Binder design against a Crocinitomicaceae GAF domain-containing protein

The target is a GAF domain-containing protein from a Crocinitomicaceae bacterium, possibly just one domain of it, and the binder is a 93-residue minibinder. Every structure and binding outcome here is a prediction, with no affinity measurement behind it.

Target sequence: MKRETINYNDLYAETKGLLDQTVPLYTNLGNFAALLKHKSNWFWVGFYEVVGQQLILNAFQGPPACVKIPYGKGVCGKSWELETSIIVNNVNEFEGHIACNEASKSEIVIPIFDSKKNIAFILDIDHHTFNAFSKRDEIGIKKSISLIESLL

Starting design: NLGLRKVRLVLRDEPPNSAYQSEVKEFRTLDEALAQIKDPGLRGVAESLVRQAVALGEPSQFERLYGRYRVKVKVRPDEAIAVIIVTRLPPNQ

Backbone model:
């Protein structure tokens, strides 16, 4: 089933106009999650913050989710450990998947780096169909993530 | 082998816009992972950082610049897992 294709140049321009360095980062992350959720038909869009040896749920859009994800565990924890984006076409095939919501079928996670090249957040996006995410989505979202990284 | 049961090697270039594309490989031993790093000096840096991280006995990471490379090592000793991240930096102007 073909879904609406996101215009990532529009997402970038709207993100640039939306971010405000004079407010708390949490506010900007929440607004970005809302924007991306609005422009997509994706089930869940949210951020996890690196706090010690755990990812802690930060701003998000969608149903309730896991509050804590340990380093190296699940898709988010492995993205954090490897410092690499991960696209999961079928979460049932991902060894060690943490099922925060049973409706999730596919997932993309993207690490977000601070000015010292350490991961500060993980962007996590889930959808209720298989194969929802592609390399085009990863590349397109990363353009807007670079704007968020400029605030770190 | 320092007691490690799993070593992941991440090879990447530092991109101009933070969009890393990484090659990730997994090995059963440190020696197998280090063998993928062909430059003996760079290999020695990676090995030295792994030894330092393992010696702490708790989850840790270290990094060092070597020539045009940044080597970062992350170790979880209680799970006997190490990750070696080798990033090739752009040339200085």
């Amino acid at each position: 089933m073909k879904r609406e294709t996101i215009n990532y140049n529009d997402l970038y321009a709207e993100t640039k106009g939306l971010l405000d360095q004079t407010v708390p980062l949490y506010t900007n992350l929440g607004n970005f999650a809302a924007l991306l959720k609005h422009k997509s038909n994706w089930f869940w869009v949210g951020f996890y913050e690196v706090v010690g040896q755990q990812l802690i749920l930060n701003a998000f859009q969608g149903p309730p989710a896991c509050v804590k994800i340990p380093y190296g565990k699940g898709v988010c924890g492995k993205s954090w450990e490897l410092e690499t984006s991960i696209i999961v076409n079928n979460v049932n095939e991902f060894e060690g998947h943490i099922a925060c919501n049973e409706a999730s079928k596919s997932e993309i996670v993207i690490p977000i780096f601070d000015s010292k090249k350490n991961i500060a957040f993980i962007l996590d996006i889930d959808h209720h169909t298989f194969n929802a995410f592609s390399k085009r989505d990863e590349i397109g979202i990363k353009k807007s993530i670079s704007l968020i990284e400029s605030l770190l | 082998n320092l007691g490690l049961r799993k070593v992941r090697l991440v090879l990447r270039d530092e991109p101009p816009n933070s969009a890393y594309q990484s090659e990730v490989k997994e090995f059963r031993t440190l020696d197998e992972a280090l063998a993928q790093i062909k430059d003996p000096g760079l290999r020695g840096v990676a090995e030295s950082l792994v030894r330092q991280a393992v010696a702490l006995g708790e989850p840790s990471q270290f990094e060092r610049l070597y020539g045009r490379y940044r080597v970062k090592v992350k170790v979880r000793p209680d799970e006997a897992i190490a990750v070696i991240i080798v990033t090739r930096l752009p040339p200085n102007q």

The starting design lays its strands across the target's W80 to E83, where a helix runs into a loop. Binder R12, K72 and K74 form salt bridges with target E83, while binder R8 and R76 pair with target E81. Binder R8, V24 and V83 rest against target L82, and binder I85 against target E83. Elsewhere, binder E79 pairs with target K73, binder E14 pairs with target K117, and binder Y20 meets target F113 and K142. Each variant makes changes to the current lead, the best binder so far, which at first is this design.

1. R12→E/P59→S is predicted to weaken binding greatly. Binder R12 has a salt bridge and a hydrogen bond to target E83, whereas glutamate would offer that acid another negative charge. Repulsion is a plausible cause, but the variant cannot be placed reliably, and the loop change at binder position 59 is not tested separately.

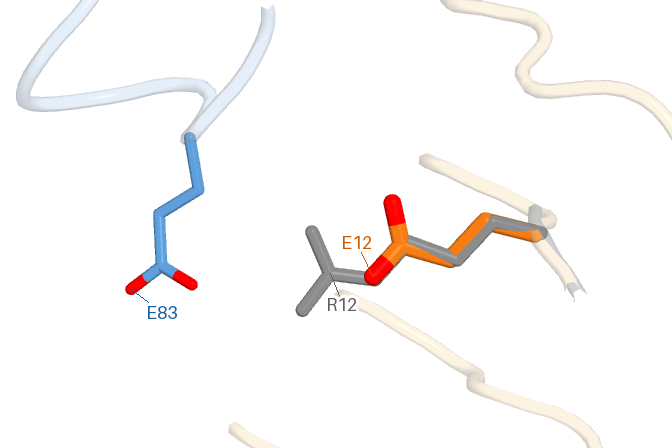
R12→E beside target E83, with the variant overlaid on the earlier pose; the old side chain is gray, the new one orange and the target residue blue. Here and below, any dashes link polar atoms that lie close in one sampled model; a bond that most other predictions lack is treated as absent in the text.

2. With P59→M/E79→R/V83→A, predicted affinity is lower. The methionine finds new packing against target Q53, Y71 and W80. However, reversing the charge at binder position 79 removes the salt bridge to target K73, and the small alanine gives up most of valine's contact with target E81 and L82. These losses may outweigh the gain.

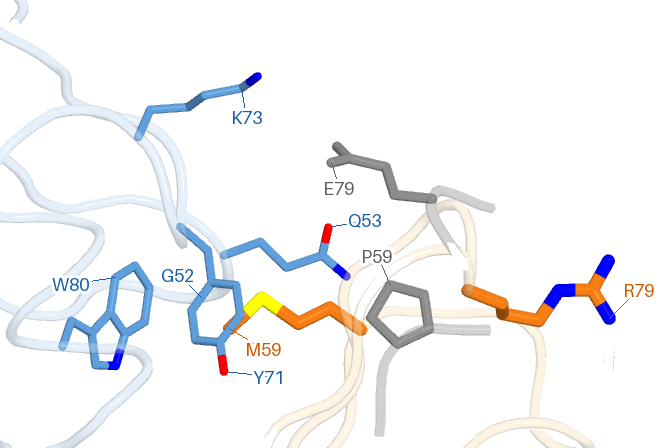
P59→M and E79→R with target Q53, Y71, K73 and W80.

3. R12→H/R70→E is far inferior by the score. No dependable pose emerges, so only the old contacts offer clues. Histidine is shorter than arginine and mostly uncharged, making it an unlikely substitute in the salt bridge to target E83. Binder R70 only grazes target K117, though its charge reversal could also contribute.

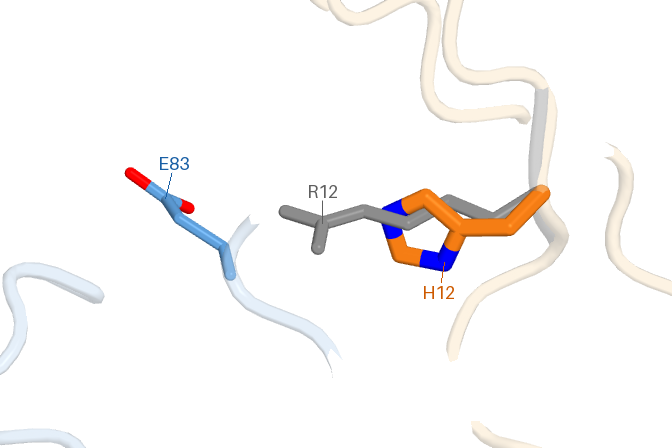
R12→H near target E83, overlaid on the earlier pose.

4. A19→Q leaves predicted binding essentially unchanged. On the binder's second strand, alanine hardly reaches target K142, while the longer glutamine lies against it. That extra contact brings no clear benefit, and the starting design remains the current lead.

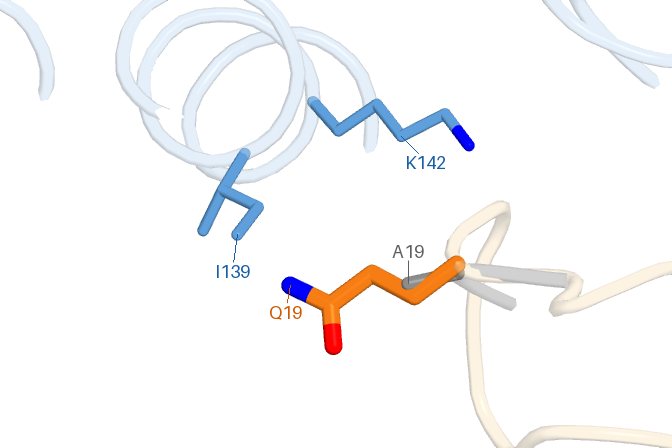
A19→Q with target I139 and K142.

5. R8→G/E79→L is expected to reduce affinity. Glycine surrenders arginine's contacts with target E81 and L82, and leucine trades the salt bridge to target K73 for a faint touch on target Y71. The binder also shifts, and its Y20 loses hold of target F113 and K142. Either change could be responsible.

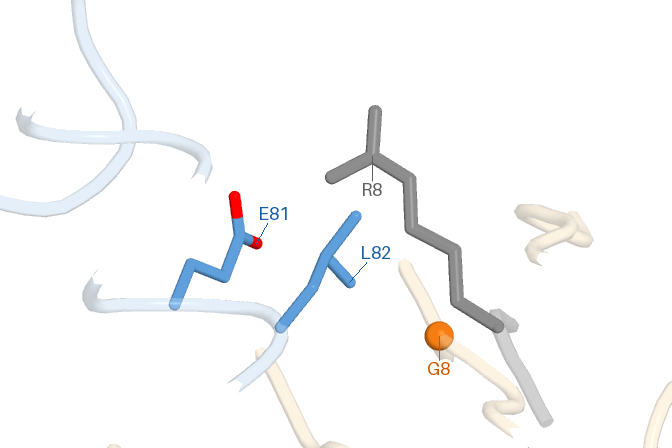
R8→G with target E81 and L82.

6. Q21→E has about the same predicted affinity as the current lead. An acid on this second-strand site could in principle pair with target K135, but glutamate, like glutamine, only brushes it. The change is not kept.

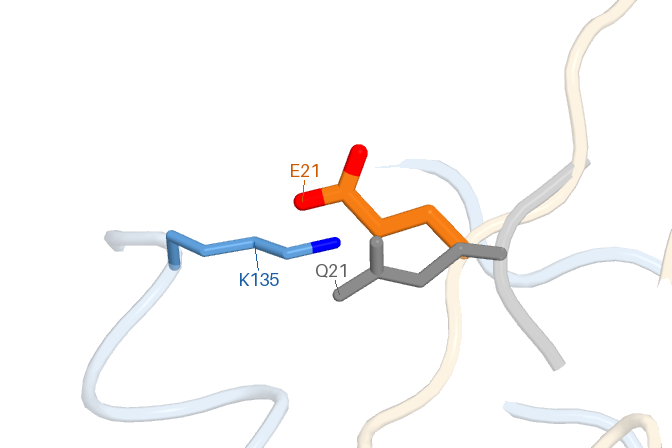
Q21→E with target K135.

7. R8→Y is predicted to strengthen binding greatly and becomes the current lead. On the first strand, arginine pairs with target E81 but also sits near the positive target K78. Tyrosine keeps the packing against target L82 without that charge. A neutral aromatic ring seems to suit this spot well enough to repay the lost salt bridge, even though binder R76 now lies near target K78.

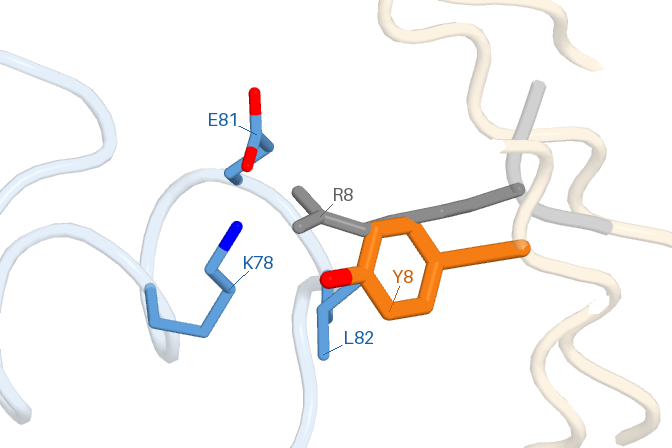
R8→Y with target K78, E81 and L82.

8. Predicted binding is sharply reduced by K6→R/R76→L. The new arginine gains a salt bridge to target E95. Leucine, on the fourth strand, still touches target Y71 but cannot pair with target E81, and binder E79 now sits close to that acid. Binder K74 also loses packing. The positive charge at binder position 76 may therefore be useful despite the nearby target lysines.

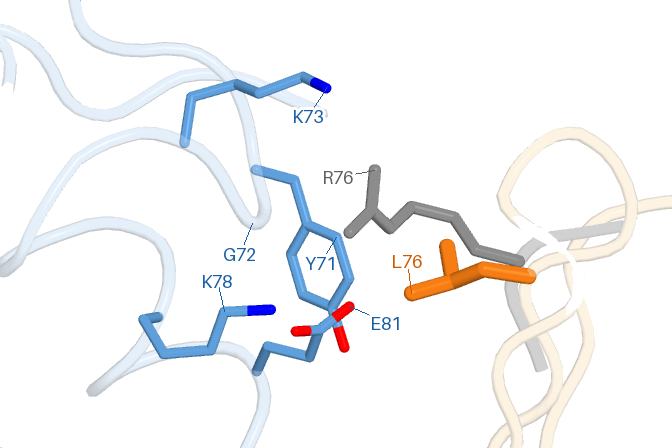
R76→L with target Y71, G72, K73, K78 and E81.

9. A19→Q/L65→N is expected to enhance affinity, and both changes join Y8 in the current lead. Where alanine scarcely meets the target, glutamine rests on target K142 and hydrogen-bonds to target E149. Binder R76 also gains a hydrogen bond to the backbone of target G72. Binder position 65 has no steady contact before or after. Since A19→Q alone is neutral in variant 4, the gain may depend on binder N65, Y8 or both.

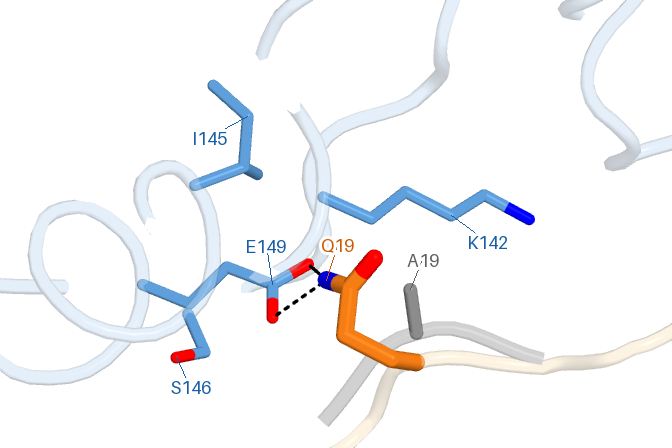
A19→Q with target K142, I145, S146 and E149.

10. For R12→K/E79→A/V83→I, predicted affinity is much lower. Lysine keeps the hydrogen bond to the backbone of target E83 but loses the salt bridge, perhaps for lack of reach. Alanine cannot pair with target K73, while isoleucine covers target E81 and L82 as valine does. Binder Q19 and Y20 also lose their hydrogen bonds, so the damage appears widespread.

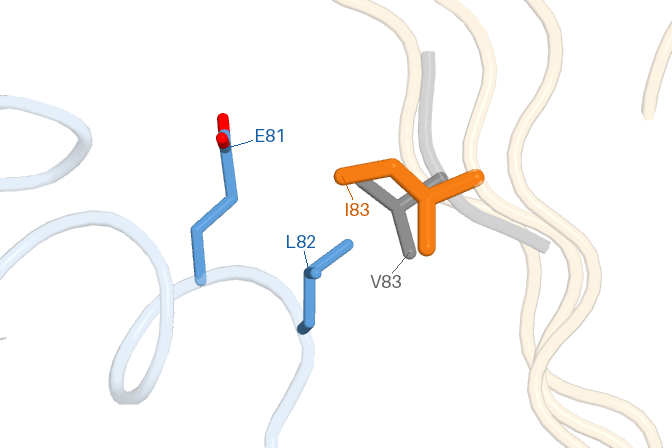
V83→I with target E81 and L82.

11. R5→H/R12→Y/Q19→W is predicted to weaken binding substantially. Tyrosine abandons arginine's bonds to target E83, and histidine loses a marginal contact with target E95. Tryptophan lies against target K142 and K143 but lacks glutamine's hydrogen bond to target E149. Added bulk apparently does not make up for the missing polar contacts.

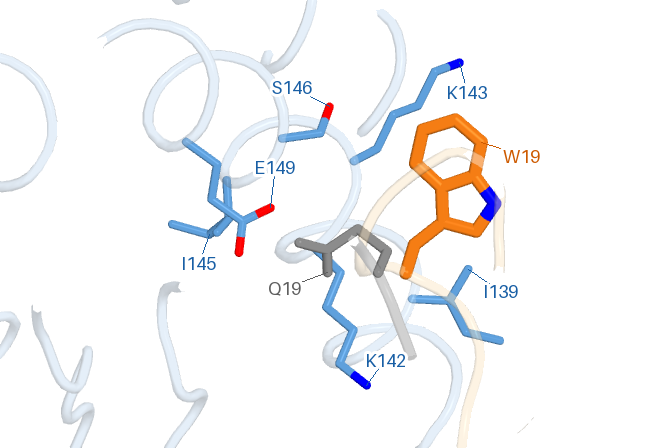
Q19→W with target K142, K143, E149 and their neighbors.

12. Y8→F/R64→Q is inferior by the score. Phenylalanine sits against target L82 just as tyrosine does, and binder position 64, on the third strand, has no steady contact in either form. The contacts do not explain this result, and the missing hydroxyl cannot be blamed alone.

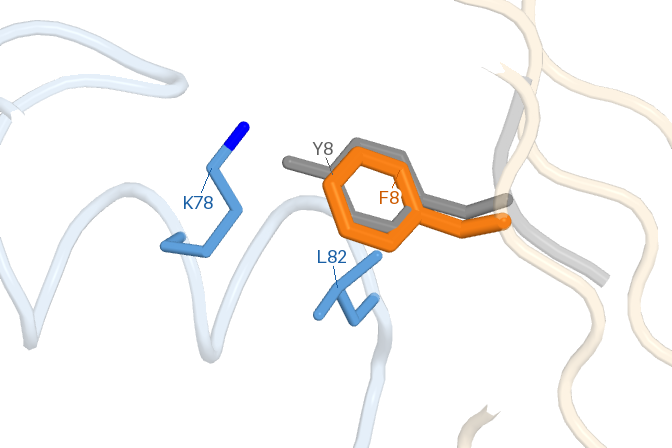
Y8→F with target K78 and L82.

13. With V24→W/R76→L, predicted binding is reduced. Tryptophan extends valine's contact with target T84 to target L82 and I86, and hydrogen-bonds to the backbone of target S85. Leucine, however, forfeits the salt bridge to target E81 and the hydrogen bond to target G72, while binder Q19 and Y20 lose contacts. The new packing seems insufficient to offset this.

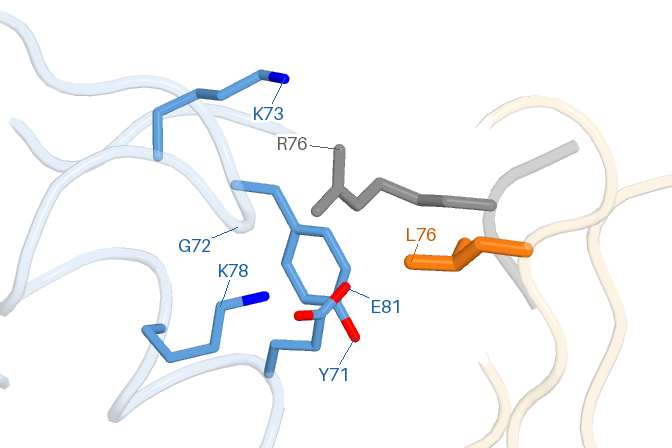
R76→L amid target Y71, G72, K73, K78 and E81.

14. Y20→I/V83→N/I85→Y is expected to reduce affinity greatly. Isoleucine loses tyrosine's packing against target F113, along with the backbone hydrogen bond to target K142. On the fifth strand, both new residues hydrogen-bond to target E81, yet binder K74 loses its bond to the backbone of target W80. More polar or bulkier groups may unsettle this snug patch, though their effect cannot be separated from the loss of binder Y20.

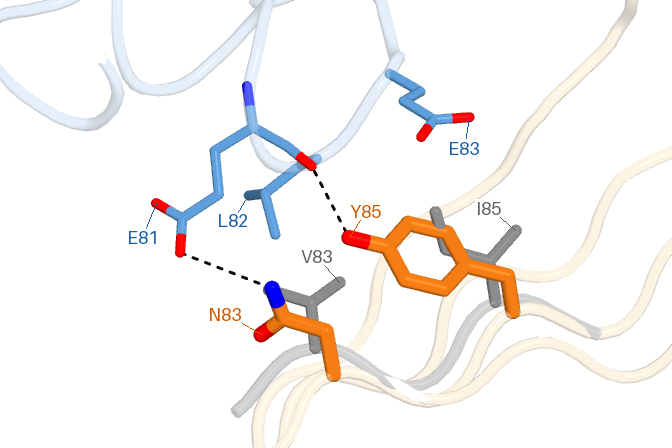
I85→Y and V83→N with target E81, L82 and E83.

15. Predicted affinity is far lower for K6→R/K72→F/E79→Y. In the current lead, these binder positions form salt bridges with target E95, E83 and K73, respectively. Uncharged aromatic rings cannot preserve the latter two pairings, which may be why the variant has no trustworthy placement on the target.

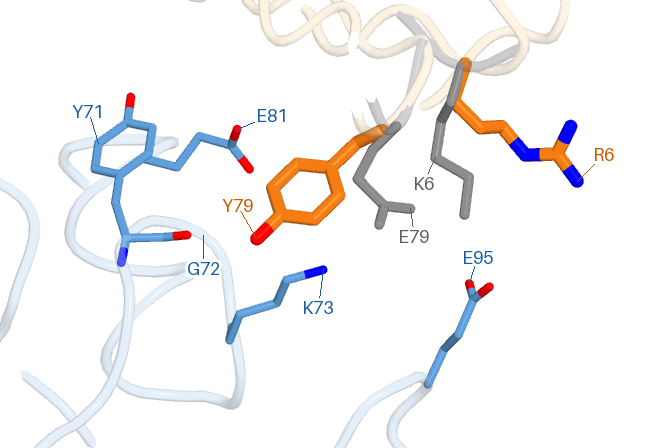
E79→Y and K6→R overlaid on the earlier pose, with target Y71, K73, E81 and E95.

16. R5→L/E14→P/E79→K is markedly inferior by the score. Lysine turns an attraction to target K73 into a meeting of like charges. The other changes remove only light contacts with target E95 and K117, although proline, lacking a backbone NH, could also disturb the binder's first strand.

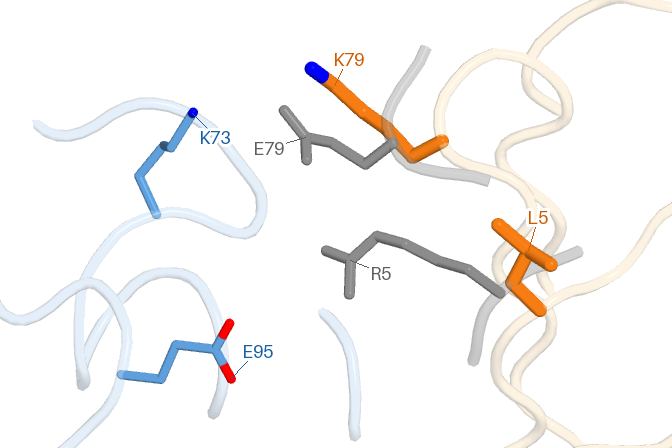
E79→K and R5→L with target K73 and E95.

17. R5→A/S18→E/R76→K is predicted to weaken binding severely. Lysine retains the salt bridge to target E81 but not arginine's contacts with target G72, hinting that shape matters as well as charge. Glutamate loses serine's hydrogen bond to target K117, and alanine loses a slight touch on target E95. Binder K6 and Q19 also let go of their partners, so no single cause stands out.

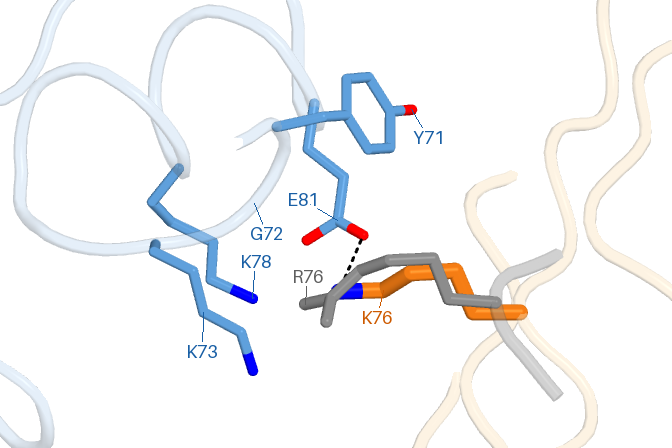
R76→K with target Y71, G72, K73, K78 and E81.

18. Predicted binding is improved by P15→L/S18→G/K38→E, which becomes the current lead. Glycine uses its backbone to maintain the hydrogen bonding that serine has with target K117, and neighboring binder Q19 gains a bond to the backbone of target K142. Leucine drops proline's faint contact with target K117, and binder loop position 38 has no steady contact either way. A local backbone adjustment may help, but no change is isolated.

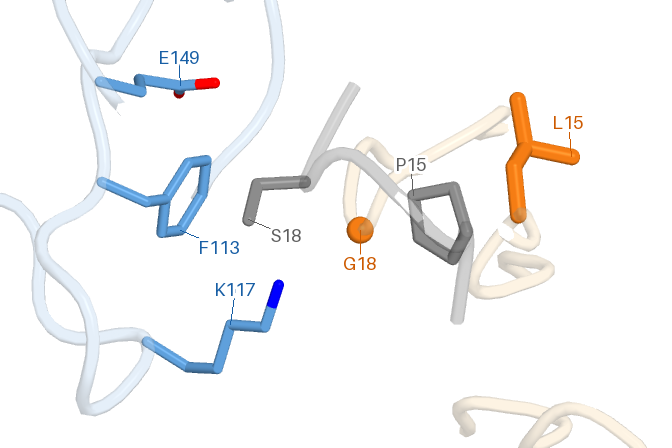
S18→G and P15→L with target F113, K117 and E149.

The best design overall is variant 18, carrying R8→Y/P15→L/S18→G/A19→Q/K38→E/L65→N. Its predicted affinity is much higher than that of the starting design, and its interface is modelled with confidence.

Final design: NLGLRKVYLVLRDELPNGQYQSEVKEFRTLDEALAQIEDPGLRGVAESLVRQAVALGEPSQFERNYGRYRVKVKVRPDEAIAVIIVTRLPPNQ

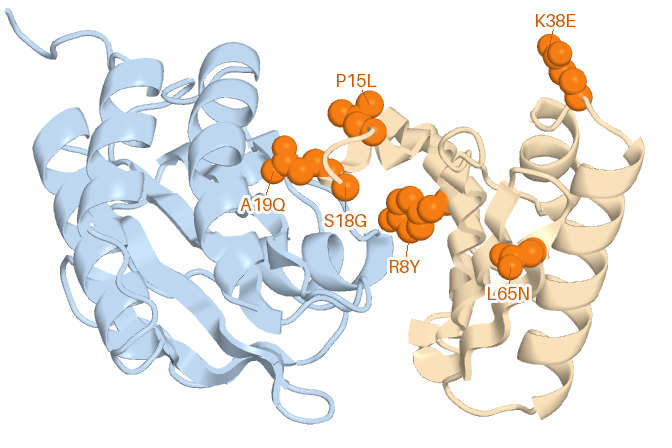
The final complex, with the target pale blue, the binder pale orange and the side chains that differ from the start as orange spheres.

The predictions favor a binder that meets the target's acids with long, positive side chains: binder R12, K72 and K74 around target E83, binder R76 at target E81, and binder K6 at target E95. Binder E79 and E14 supply the opposite charge for target K73 and K117. The clearest single preference is for tyrosine over arginine at binder position 8, against target L82 and near target K78.

Around these charges, the favored design keeps compact hydrophobic residues at binder positions 24, 83 and 85, over target E81 to T84, and an aromatic binder Y20 against target F113. Binder G18 and Q19 provide hydrogen bonds to target K117 and K142, though their benefit appears only alongside other changes.

The predictions argue against placing like charges opposite target E83 or K73, and against trading the central salt bridges for extra packing. Every variant that replaces binder R12, R76 or E79 fares worse, even when lysine stands in for arginine, although each of those variants also carries other changes.